# A nanobody against a SmpA/OmlA domain lipoprotein

A phenylalanine just past the end of a strand stands out at this site, where several side chains of the starting nanobody's CDR3 gather around it. It belongs to the target, a lipoprotein SmpA/OmlA domain-containing protein from Thalassospira, whose sequence here may be a single domain. All structures and binding effects below come from computed models of the complex, not from experiments.

Target sequence: MPPHVKAIIAPLLAILLISCDDGTGYYREKINELVPIGTTEQVTLEEVTGIGWIYTYDPLDNSYLVYDPKQNENTFVRVGIKIYLDDQRKVKNINIRSFANFM

Starting nanobody: EVQLVESGGGLVQPGGSLRLSCVGSGRLSLTDTVGWYRQAPGQEPEFLARIFFNGTMDYADSVKGRFTISRDLAKSTVYLQMDYLKPEDTAVYYCNADLFTEFGMAWGQGTQVTVSS

Backbone model:
Amino acid sequence: MPPHVKAIIAPLLAILLISCDDGTGYYREKINELVPIGTTEQVTLEEVTGIGWIYTYDPLDNSYLVYDPKQNENTFVRVGIKIYLDDQRKVKNINIRSFANFM
Amino acid sequence: EVQLVESGGGLVQPGGSLRLSCVGSGRLSLTDTVGWYRQAPGQEPEFLARIFFNGTMDYADSVKGRFTISRDLAKSTVYLQMDYLKPEDTAVYYCNADLFTEFGMAWGQGTQVTVSS
Repeated sequence: MPPHVKAIIAPLLAILLISCDDGTGYYREKINELVPIGTTEQVTLEEVTGIGWIYTYDPLDNSYLVYDPKQNENTFVRVGIKIYLDDQRKVKNINIRSFANFM
Repeated sequence: EVQLVESGGGLVQPGGSLRLSCVGSGRLSLTDTVGWYRQAPGQEPEFLARIFFNGTMDYADSVKGRFTISRDLAKSTVYLQMDYLKPEDTAVYYCNADLFTEFGMAWGQGTQVTVSS
């Protein structure tokens, strides 16, 4: 690849990498690896607790709230995870979102 | 639309105690994580303590052994018991709630704590 073409491509790749990071990428990759759609409730909780994450059940929408307690509280962004179960208590949907923790 | 109101601040002598309250306007639940922060004039905000939605607790090293967080979900209230207060504890104290069902958060207005002889 010619040097002047490499210089152009490198800045564009850096821009793309920066623009894709909303703080959820690690959690999205981890959840997709450990808790794919169709995973049973039991396996889900075993995988989540196995990596040191905490959870609680929300009966209003048949979901688990999941949180990594090692997220640095000095950052002003939190990442939350909701894992929804179907009627057979298997994972049907996962919502992962960041939200700000400012004063 | 949770609103938080802090109370219990005031003037206290060094070595004294205060109990702060953080009252939610009706929606603090087992799905919420609640924490306490403080800010002195000209300083960055400082994390003090939090109680996670599963009931486990986390404390900053600077306050371990002196401050205790607790909650009463029936009253939608989280408490911060502060013992052995020092002049350097003087600040405005804020509570914060992470409202995970909504992927949002709430902050209180703050309550002043002044520790002086």

Numbering runs sequentially along each chain and follows no antibody scheme. The phenylalanine is target Phe99, beside a strand surface that includes Ile54, Leu65, Tyr67 and Gly80, with Arg78 nearby. Every mutation is in the binder, and each candidate is compared with the parent sequence, the best design up to that point.

## 1. Positions 31 and 103

What follows from aspartate in place of Thr31 and leucine in place of Phe103?

Prediction: The pair is strongly disfavored by the calculation, and no reliable pose emerges. In the parent, Thr31 of CDR1 touches target Asp58 and Leu65, while Phe103 of CDR3 covers target Gly80, Lys82, Asn95, Arg97 and Phe99. Charge repulsion from Asp58 and loss of the broad ring are both plausible causes.

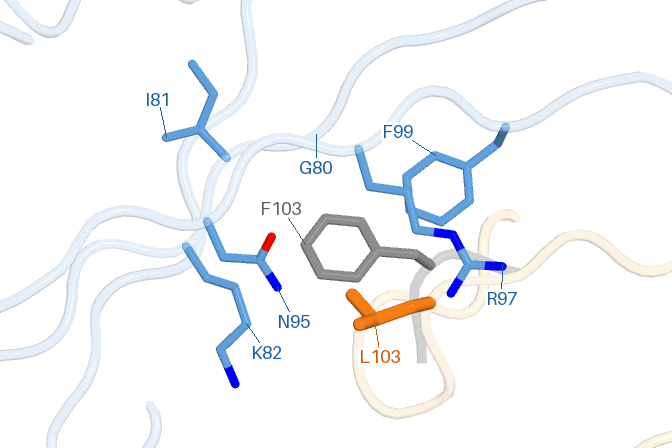
Leucine in place of binder Phe103 near target Gly80, Lys82, Arg97 and Phe99, with the old side chain gray, the new one orange and the target blue. Throughout, dashed lines are the polar contacts of just the one model drawn; a bond that most other predictions lack is treated as absent in the text.

## 2. Position 31

How does leucine in place of Thr31 fare?

Prediction: It is inferior by the score. Leucine still meets target Asp58 but loses Leu65, so added hydrophobic bulk buys no extra packing. The compact threonine seems to fit better.

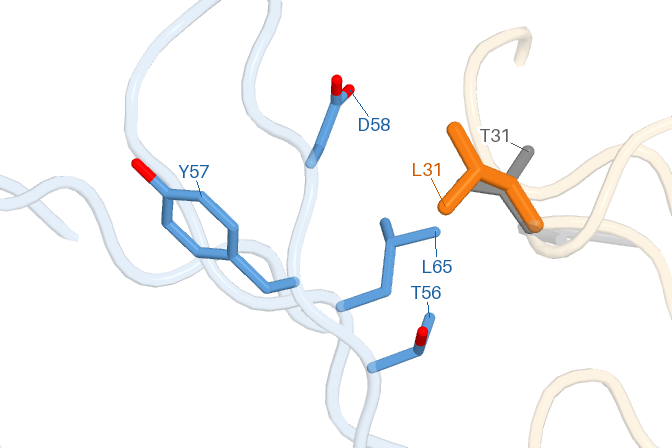
Leucine in place of binder Thr31, with target Thr56, Asp58 and Leu65.

## 3. Position 53

What is the effect of leucine in place of Phe53?

Prediction: The candidate is much less likely to bind, by the model. Phe53 in CDR2 lies across target Ile54, Tyr55, Thr56 and Tyr67, whereas the leucine version has no dependable placement. Hydrophobicity alone is apparently not enough in this setting.

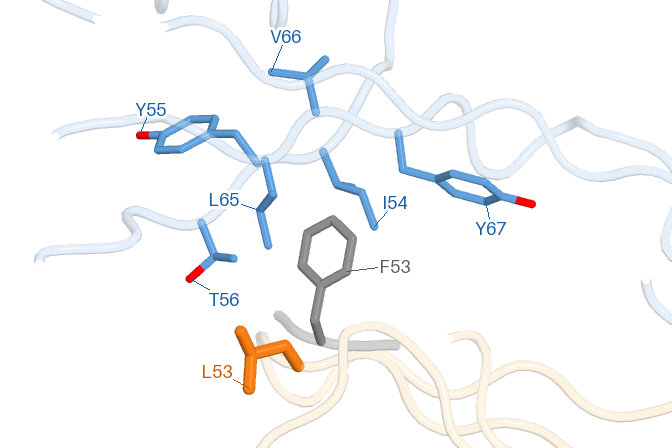
Leucine in place of binder Phe53, with target Ile54, Tyr55, Thr56 and Tyr67.

## 4. Position 96

What happens with threonine in place of Asn96?

Prediction: The mutation is predicted to be deleterious. The CDR3 asparagine hydrogen-bonds to target Asn101, but threonine, probably too short, finds no lasting partner. Binder Phe103, Met105 and Trp107 also lose their respective contacts with target Lys82, Ala100 and Asn101.

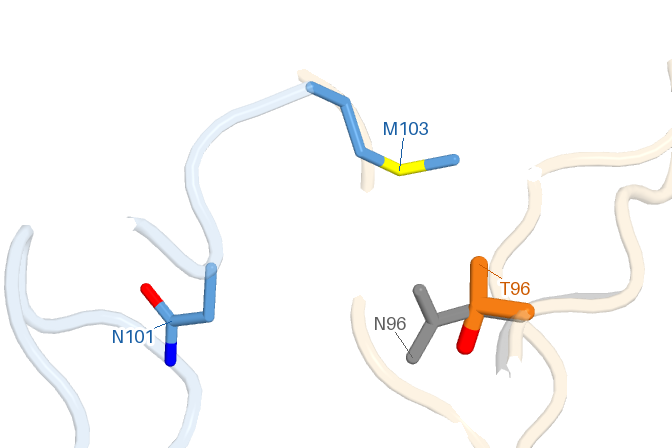
Threonine in place of binder Asn96, with target Asn101 and Met103.

## 5. Positions 31 and 98

How does the model treat leucine in place of Thr31 with glutamine in place of Asp98?

Prediction: The predicted effect is strongly negative, with no trustworthy complex. Asp98 in CDR3 forms a salt bridge with target Arg78, which neutral glutamine cannot do. Leu31 alone costs less, suggesting that removing the acid adds to the damage.

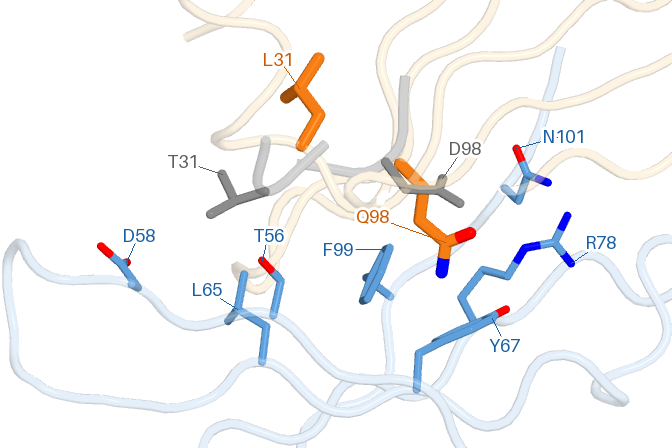
Leucine in place of binder Thr31 and glutamine in place of Asp98, with target Asp58, Leu65, Arg78 and Phe99.

## 6. Position 103

What does tryptophan in place of Phe103 do?

Prediction: It is favored by the calculation and joins the parent sequence. The indole meets the same target residues: Gly80, Lys82, Asn95, Arg97 and Phe99. Glycine leaves room for a ring, and the long lysine and arginine chains can lie against it, so the larger ring may cover this patch more fully. Framework Trp107 exchanges target Phe102 for Phe76, and framework Tyr37 loses its hydrogen bond to target Asn101.

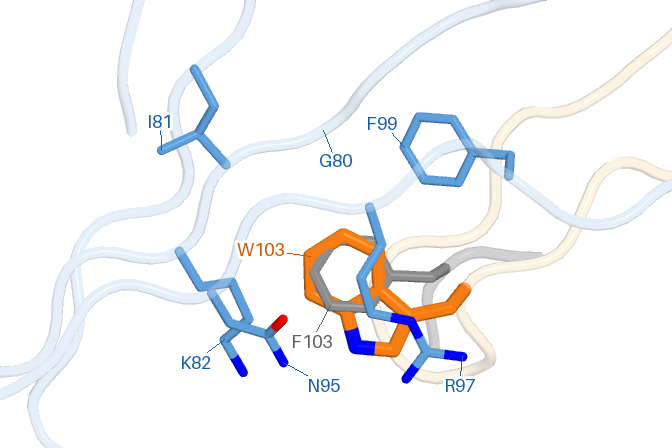
Tryptophan in place of binder Phe103, with target Gly80, Lys82, Asn95, Arg97 and Phe99.

## 7. Position 53

What comes of proline in place of Phe53?

Prediction: This candidate is far inferior by the score. The phenyl ring that spans target Ile54 through Thr56 and reaches Tyr67 is gone, and the model settles on no convincing pose. In this parent, nothing seems to compensate.

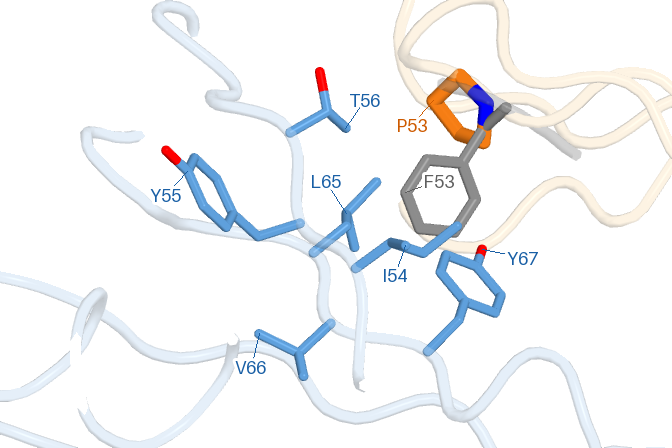
Proline in place of binder Phe53, with target Ile54, Thr56, Leu65 and Tyr67.

## 8. Positions 53 and 54

What about tyrosine in place of Phe53 and alanine in place of Asn54?

Prediction: Together they are predicted to be highly deleterious, leaving the pose uncertain. Both original CDR2 residues rest on target Ile54. The added hydroxyl may be hard to accommodate, or the asparagine may support the loop; the pair cannot tell us which.

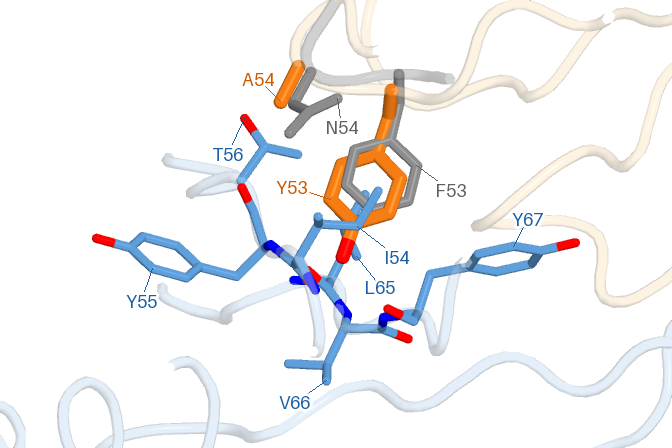
Tyrosine in place of binder Phe53 and alanine in place of Asn54, with target Ile54, Tyr55, Thr56 and Tyr67.

## 9. Positions 31 and 54

How do tryptophan in place of Thr31 and isoleucine in place of Asn54 perform?

Prediction: Binding is much less likely, by the model, and no credible arrangement is found. Small polar residues touching target Leu65 and Ile54, respectively, give way to larger hydrophobic ones. Crowding is possible at either position.

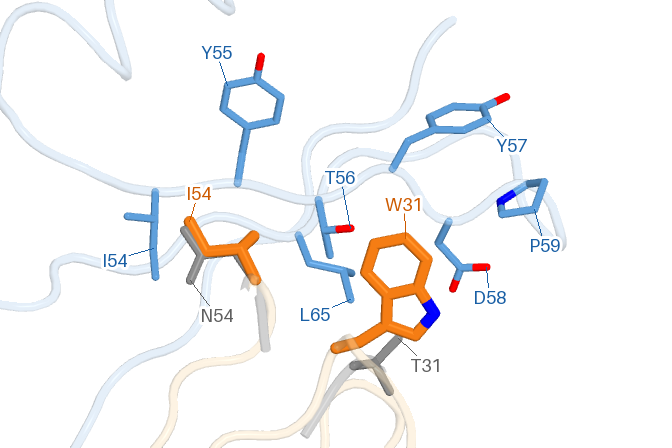
Tryptophan in place of binder Thr31 and isoleucine in place of Asn54, with target Ile54, Asp58 and Leu65.

## 10. Position 103

What is expected of glutamate in place of Trp103?

Prediction: The calculation disfavors it heavily. The nanobody adopts a different pose, in which glutamate has no steady contact with the target. Although target Lys82 and Arg97 might seem to invite an acid, their patch appears to prefer a broad ring.

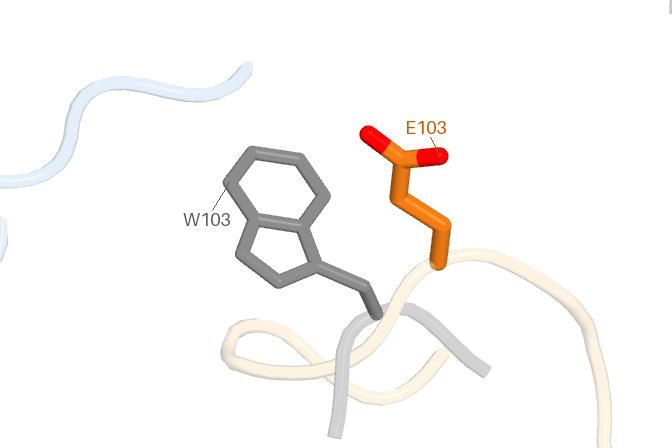
Close-up of glutamate in place of binder Trp103, drawn without target residues.

## 11. Positions 53 and 98

What results from methionine in place of Phe53 and glutamate in place of Asp98?

Prediction: The predicted effect is negative. Methionine retains the ring's partners and adds target Leu65 and Val66. Glutamate keeps the Arg78 salt bridge, touches target Phe99 and hydrogen-bonds to Tyr67. Binder Tyr37 loses a bond to the backbone of target Glu73, but the contacts, richer overall, do not explain the decline.

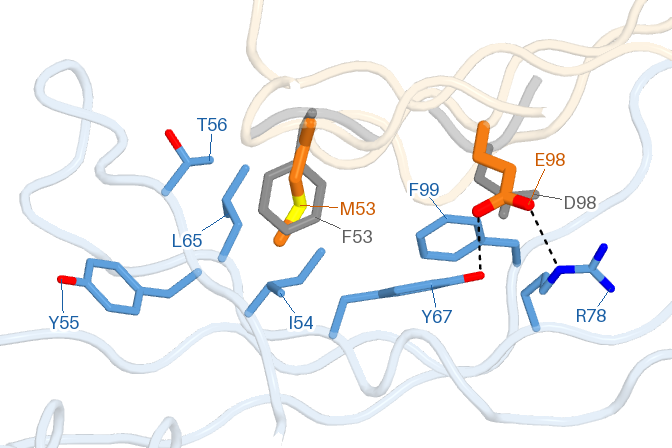
Methionine in place of binder Phe53 and glutamate in place of Asp98, with target Leu65, Tyr67, Arg78 and Phe99.

## 12. Positions 98 and 103

Where do asparagine in place of Asp98 and serine in place of Trp103 lead?

Prediction: The candidate is strongly disfavored by the calculation and cannot be placed with confidence. It gives up both the charge that pairs with target Arg78 and the ring over Gly80 and Phe99. Either loss could be responsible.

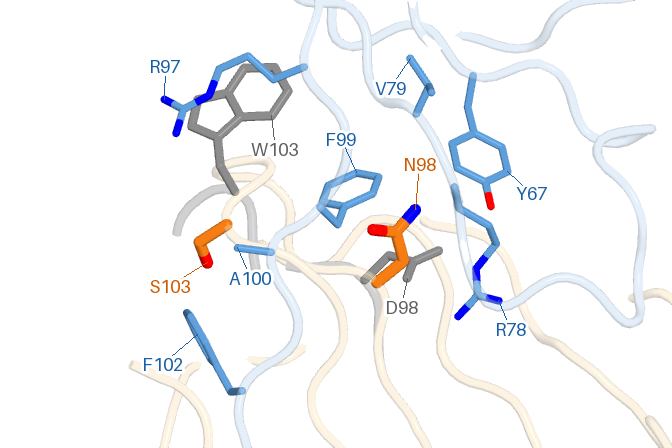
Asparagine in place of binder Asp98 and serine in place of Trp103, with target Arg78, Arg97 and Phe99.

## 13. Positions 54 and 99

What is the outcome with serine in place of Asn54 and threonine in place of Leu99?

Prediction: The predicted effect is large and negative, with no reliable pose. Binder Asn54 touches only target Ile54, and binder Leu99 in CDR3 has no regular target partner. These contacts explain little, so altered loop shape is one possibility.

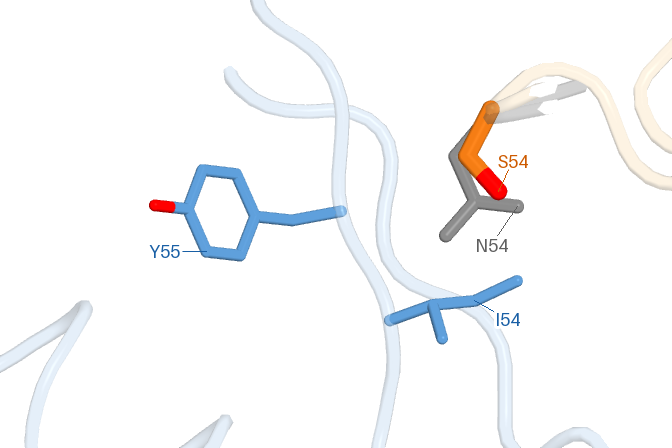
Serine in place of binder Asn54, with target Ile54 and Tyr55.

## 14. Positions 100 and 105

How does a candidate with leucine in place of Phe100 and glutamate in place of Met105 compare?

Prediction: It is less likely to bind, by the model. At CDR3 position 100, leucine keeps target Leu65, Tyr67 and Phe99 but misses Gly80. Glutamate keeps target Asn101 and bonds to the Phe102 backbone, yet abandons methionine's packing on Phe76, Arg78, Phe99 and Ala100. The pose shifts, and the framework loses contacts with target Glu73 and Arg78. Reduced nonpolar coverage is a likely cost.

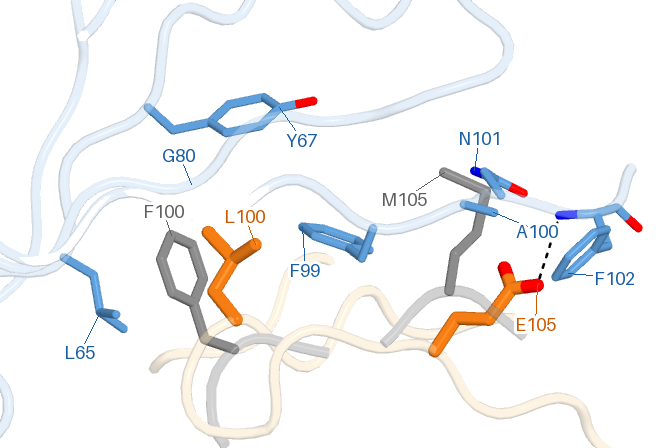
Leucine in place of binder Phe100 and glutamate in place of Met105, with target Leu65, Gly80, Phe99 and Asn101.

## 15. Positions 54 and 103

What follows from methionine in place of Asn54 and glutamate in place of Trp103?

Prediction: The pair is far inferior by the score and yields no dependable complex. Glu103 again removes the ring from the target's Gly80 patch. Since it is very costly alone, little can be learned about methionine beside target Ile54.

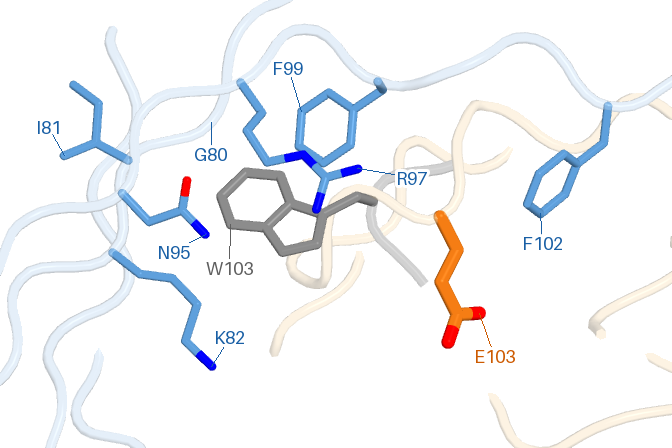
Glutamate in place of binder Trp103, with target Gly80, Lys82, Arg97 and Phe99.

## 16. Positions 52 and 104

What happens with tyrosine in place of Phe52 and glutamate in place of Gly104?

Prediction: The combination is predicted to be beneficial, and both mutations enter the parent sequence. Tyrosine in CDR2 preserves packing on target Ile54, Tyr67 and Pro69 while adding a hydrogen bond to Asn72. In CDR3, where glycine only grazes target Phe99, glutamate rests against Phe102. Binder Phe53 gains target Leu65 and Val66, and the framework trades contacts with Glu73 for one with Thr75. Either mutation, or both, may supply the gain.

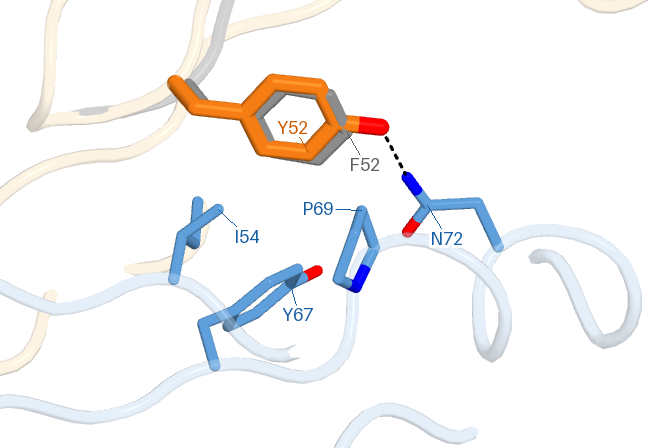
Tyrosine in place of binder Phe52, with target Ile54, Tyr67, Pro69 and Asn72.

## 17. Positions 53 and 100

What do proline in place of Phe53 and tyrosine in place of Phe100 produce?

Prediction: This candidate is superior by the score and becomes the parent sequence. Proline touches only target Thr56 and Leu65, but neighboring binder Asn54 now hydrogen-bonds to the target's Tyr55 backbone and to Thr56. Tyr100 keeps target Leu65, Gly80 and Phe99, loses Tyr67 and Lys82, and bonds to the Val66 backbone. Binder Arg50 picks up target Tyr67.

Proline fares badly in candidate 7, so its effect seems to depend on context, whether Tyr100 or the mutations at 52 and 104. New hydrogen bonds may offset the lost ring.

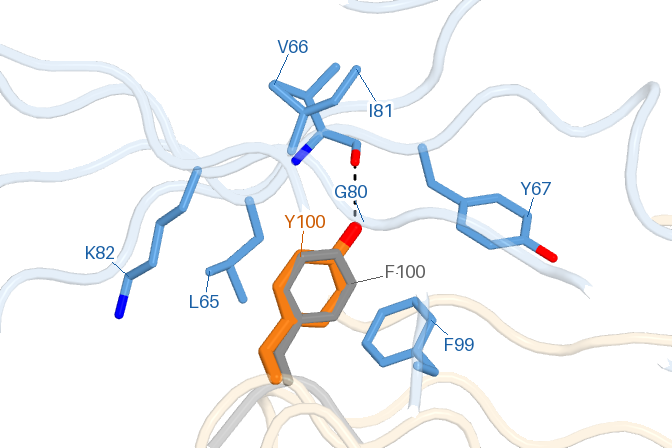
Tyrosine in place of binder Phe100, with target Leu65, Val66, Gly80 and Phe99.

## 18. Positions 56 and 101

How do glutamine in place of Thr56 and arginine in place of Thr101 fare?

Prediction: The calculation disfavors them. Binder position 56 in CDR2 merely brushes target Ile54 before and after. In CDR3, arginine replaces a threonine with no steady partner, forms a salt bridge with target Asp58 and touches Leu60. These gains leave the result unexplained, although exposed salt bridges often contribute little.

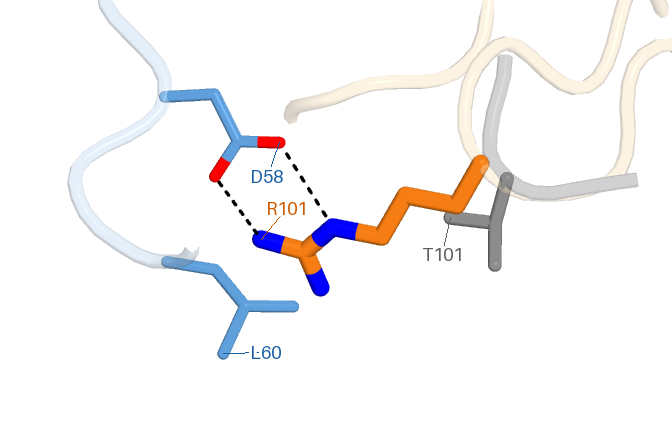
Arginine in place of binder Thr101, with target Asp58 and Leu60.

## 19. Position 100

What is the effect of leucine in place of Tyr100?

Prediction: It is predicted to be strongly deleterious. Leucine packs on target Leu65, Tyr67 and Phe99 but loses Gly80 and cannot make the side-chain hydrogen bond to Val66. CDR2 also loses contacts, including binder Asn54's backbone bond to target Thr56, and gains elsewhere do not make up for this. Tyrosine may therefore help seat both loops.

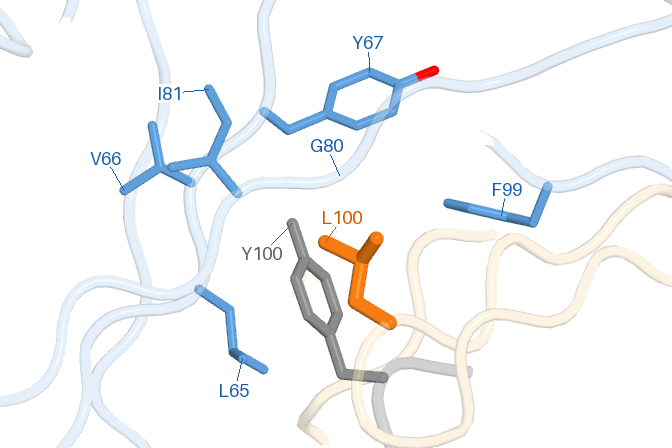
Leucine in place of binder Tyr100, with target Leu65, Val66, Gly80 and Phe99.

## What this target wants

The best design is candidate 17, which carries Tyr52, Pro53, Tyr100, Trp103 and Glu104. It has a confidently modelled interface and is far superior to the start by the score.

Final nanobody: EVQLVESGGGLVQPGGSLRLSCVGSGRLSLTDTVGWYRQAPGQEPEFLARIYPNGTMDYADSVKGRFTISRDLAKSTVYLQMDYLKPEDTAVYYCNADLYTEWEMAWGQGTQVTVSS

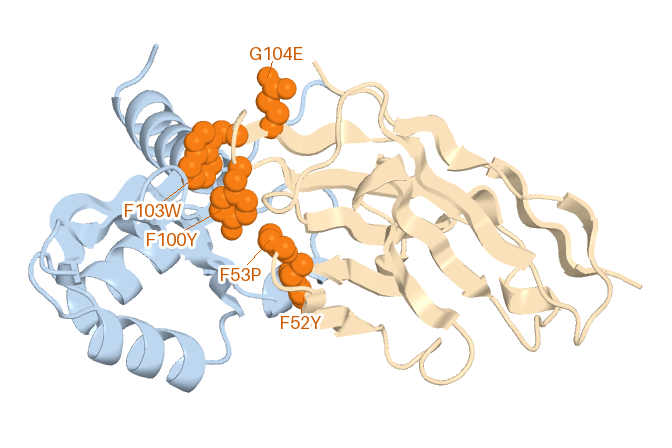
The final complex, with the target pale blue, the binder pale orange and side chains that differ from the start as orange spheres.

The predictions favor aromatic CDR3 residues around target Gly80 and Phe99. Binder position 103 does best with tryptophan, the only improvement isolated by a single mutation. Position 100 suits tyrosine, whose ring packs while its hydroxyl can reach the target's Val66 backbone. Around them, the models support keeping Asp98 and Asn96, both bonded to target Arg78 in the final complex, and nonpolar Met105 against target Phe99. Glu104 touches target Phe102, though its own contribution is untested.

In CDR2, the favored arrangement has Tyr52 on target Ile54 and Tyr67, bonding to Asn72, with binder Asn54 bonding to target Tyr55 and Thr56. Proline at 53 is favored only alongside the other final mutations; earlier parents do best with phenylalanine. Framework Tyr37, Pro45, Phe47 and Trp107 cover the target stretch from Asn72 to Thr75.

The predictions argue against leucine at 100, an acid at 103 and bulk at 31. Candidates that neutralize Asp98 or replace Asn54 also fare badly, though always with a second mutation present. Extra contacts alone are no assurance of better predicted binding.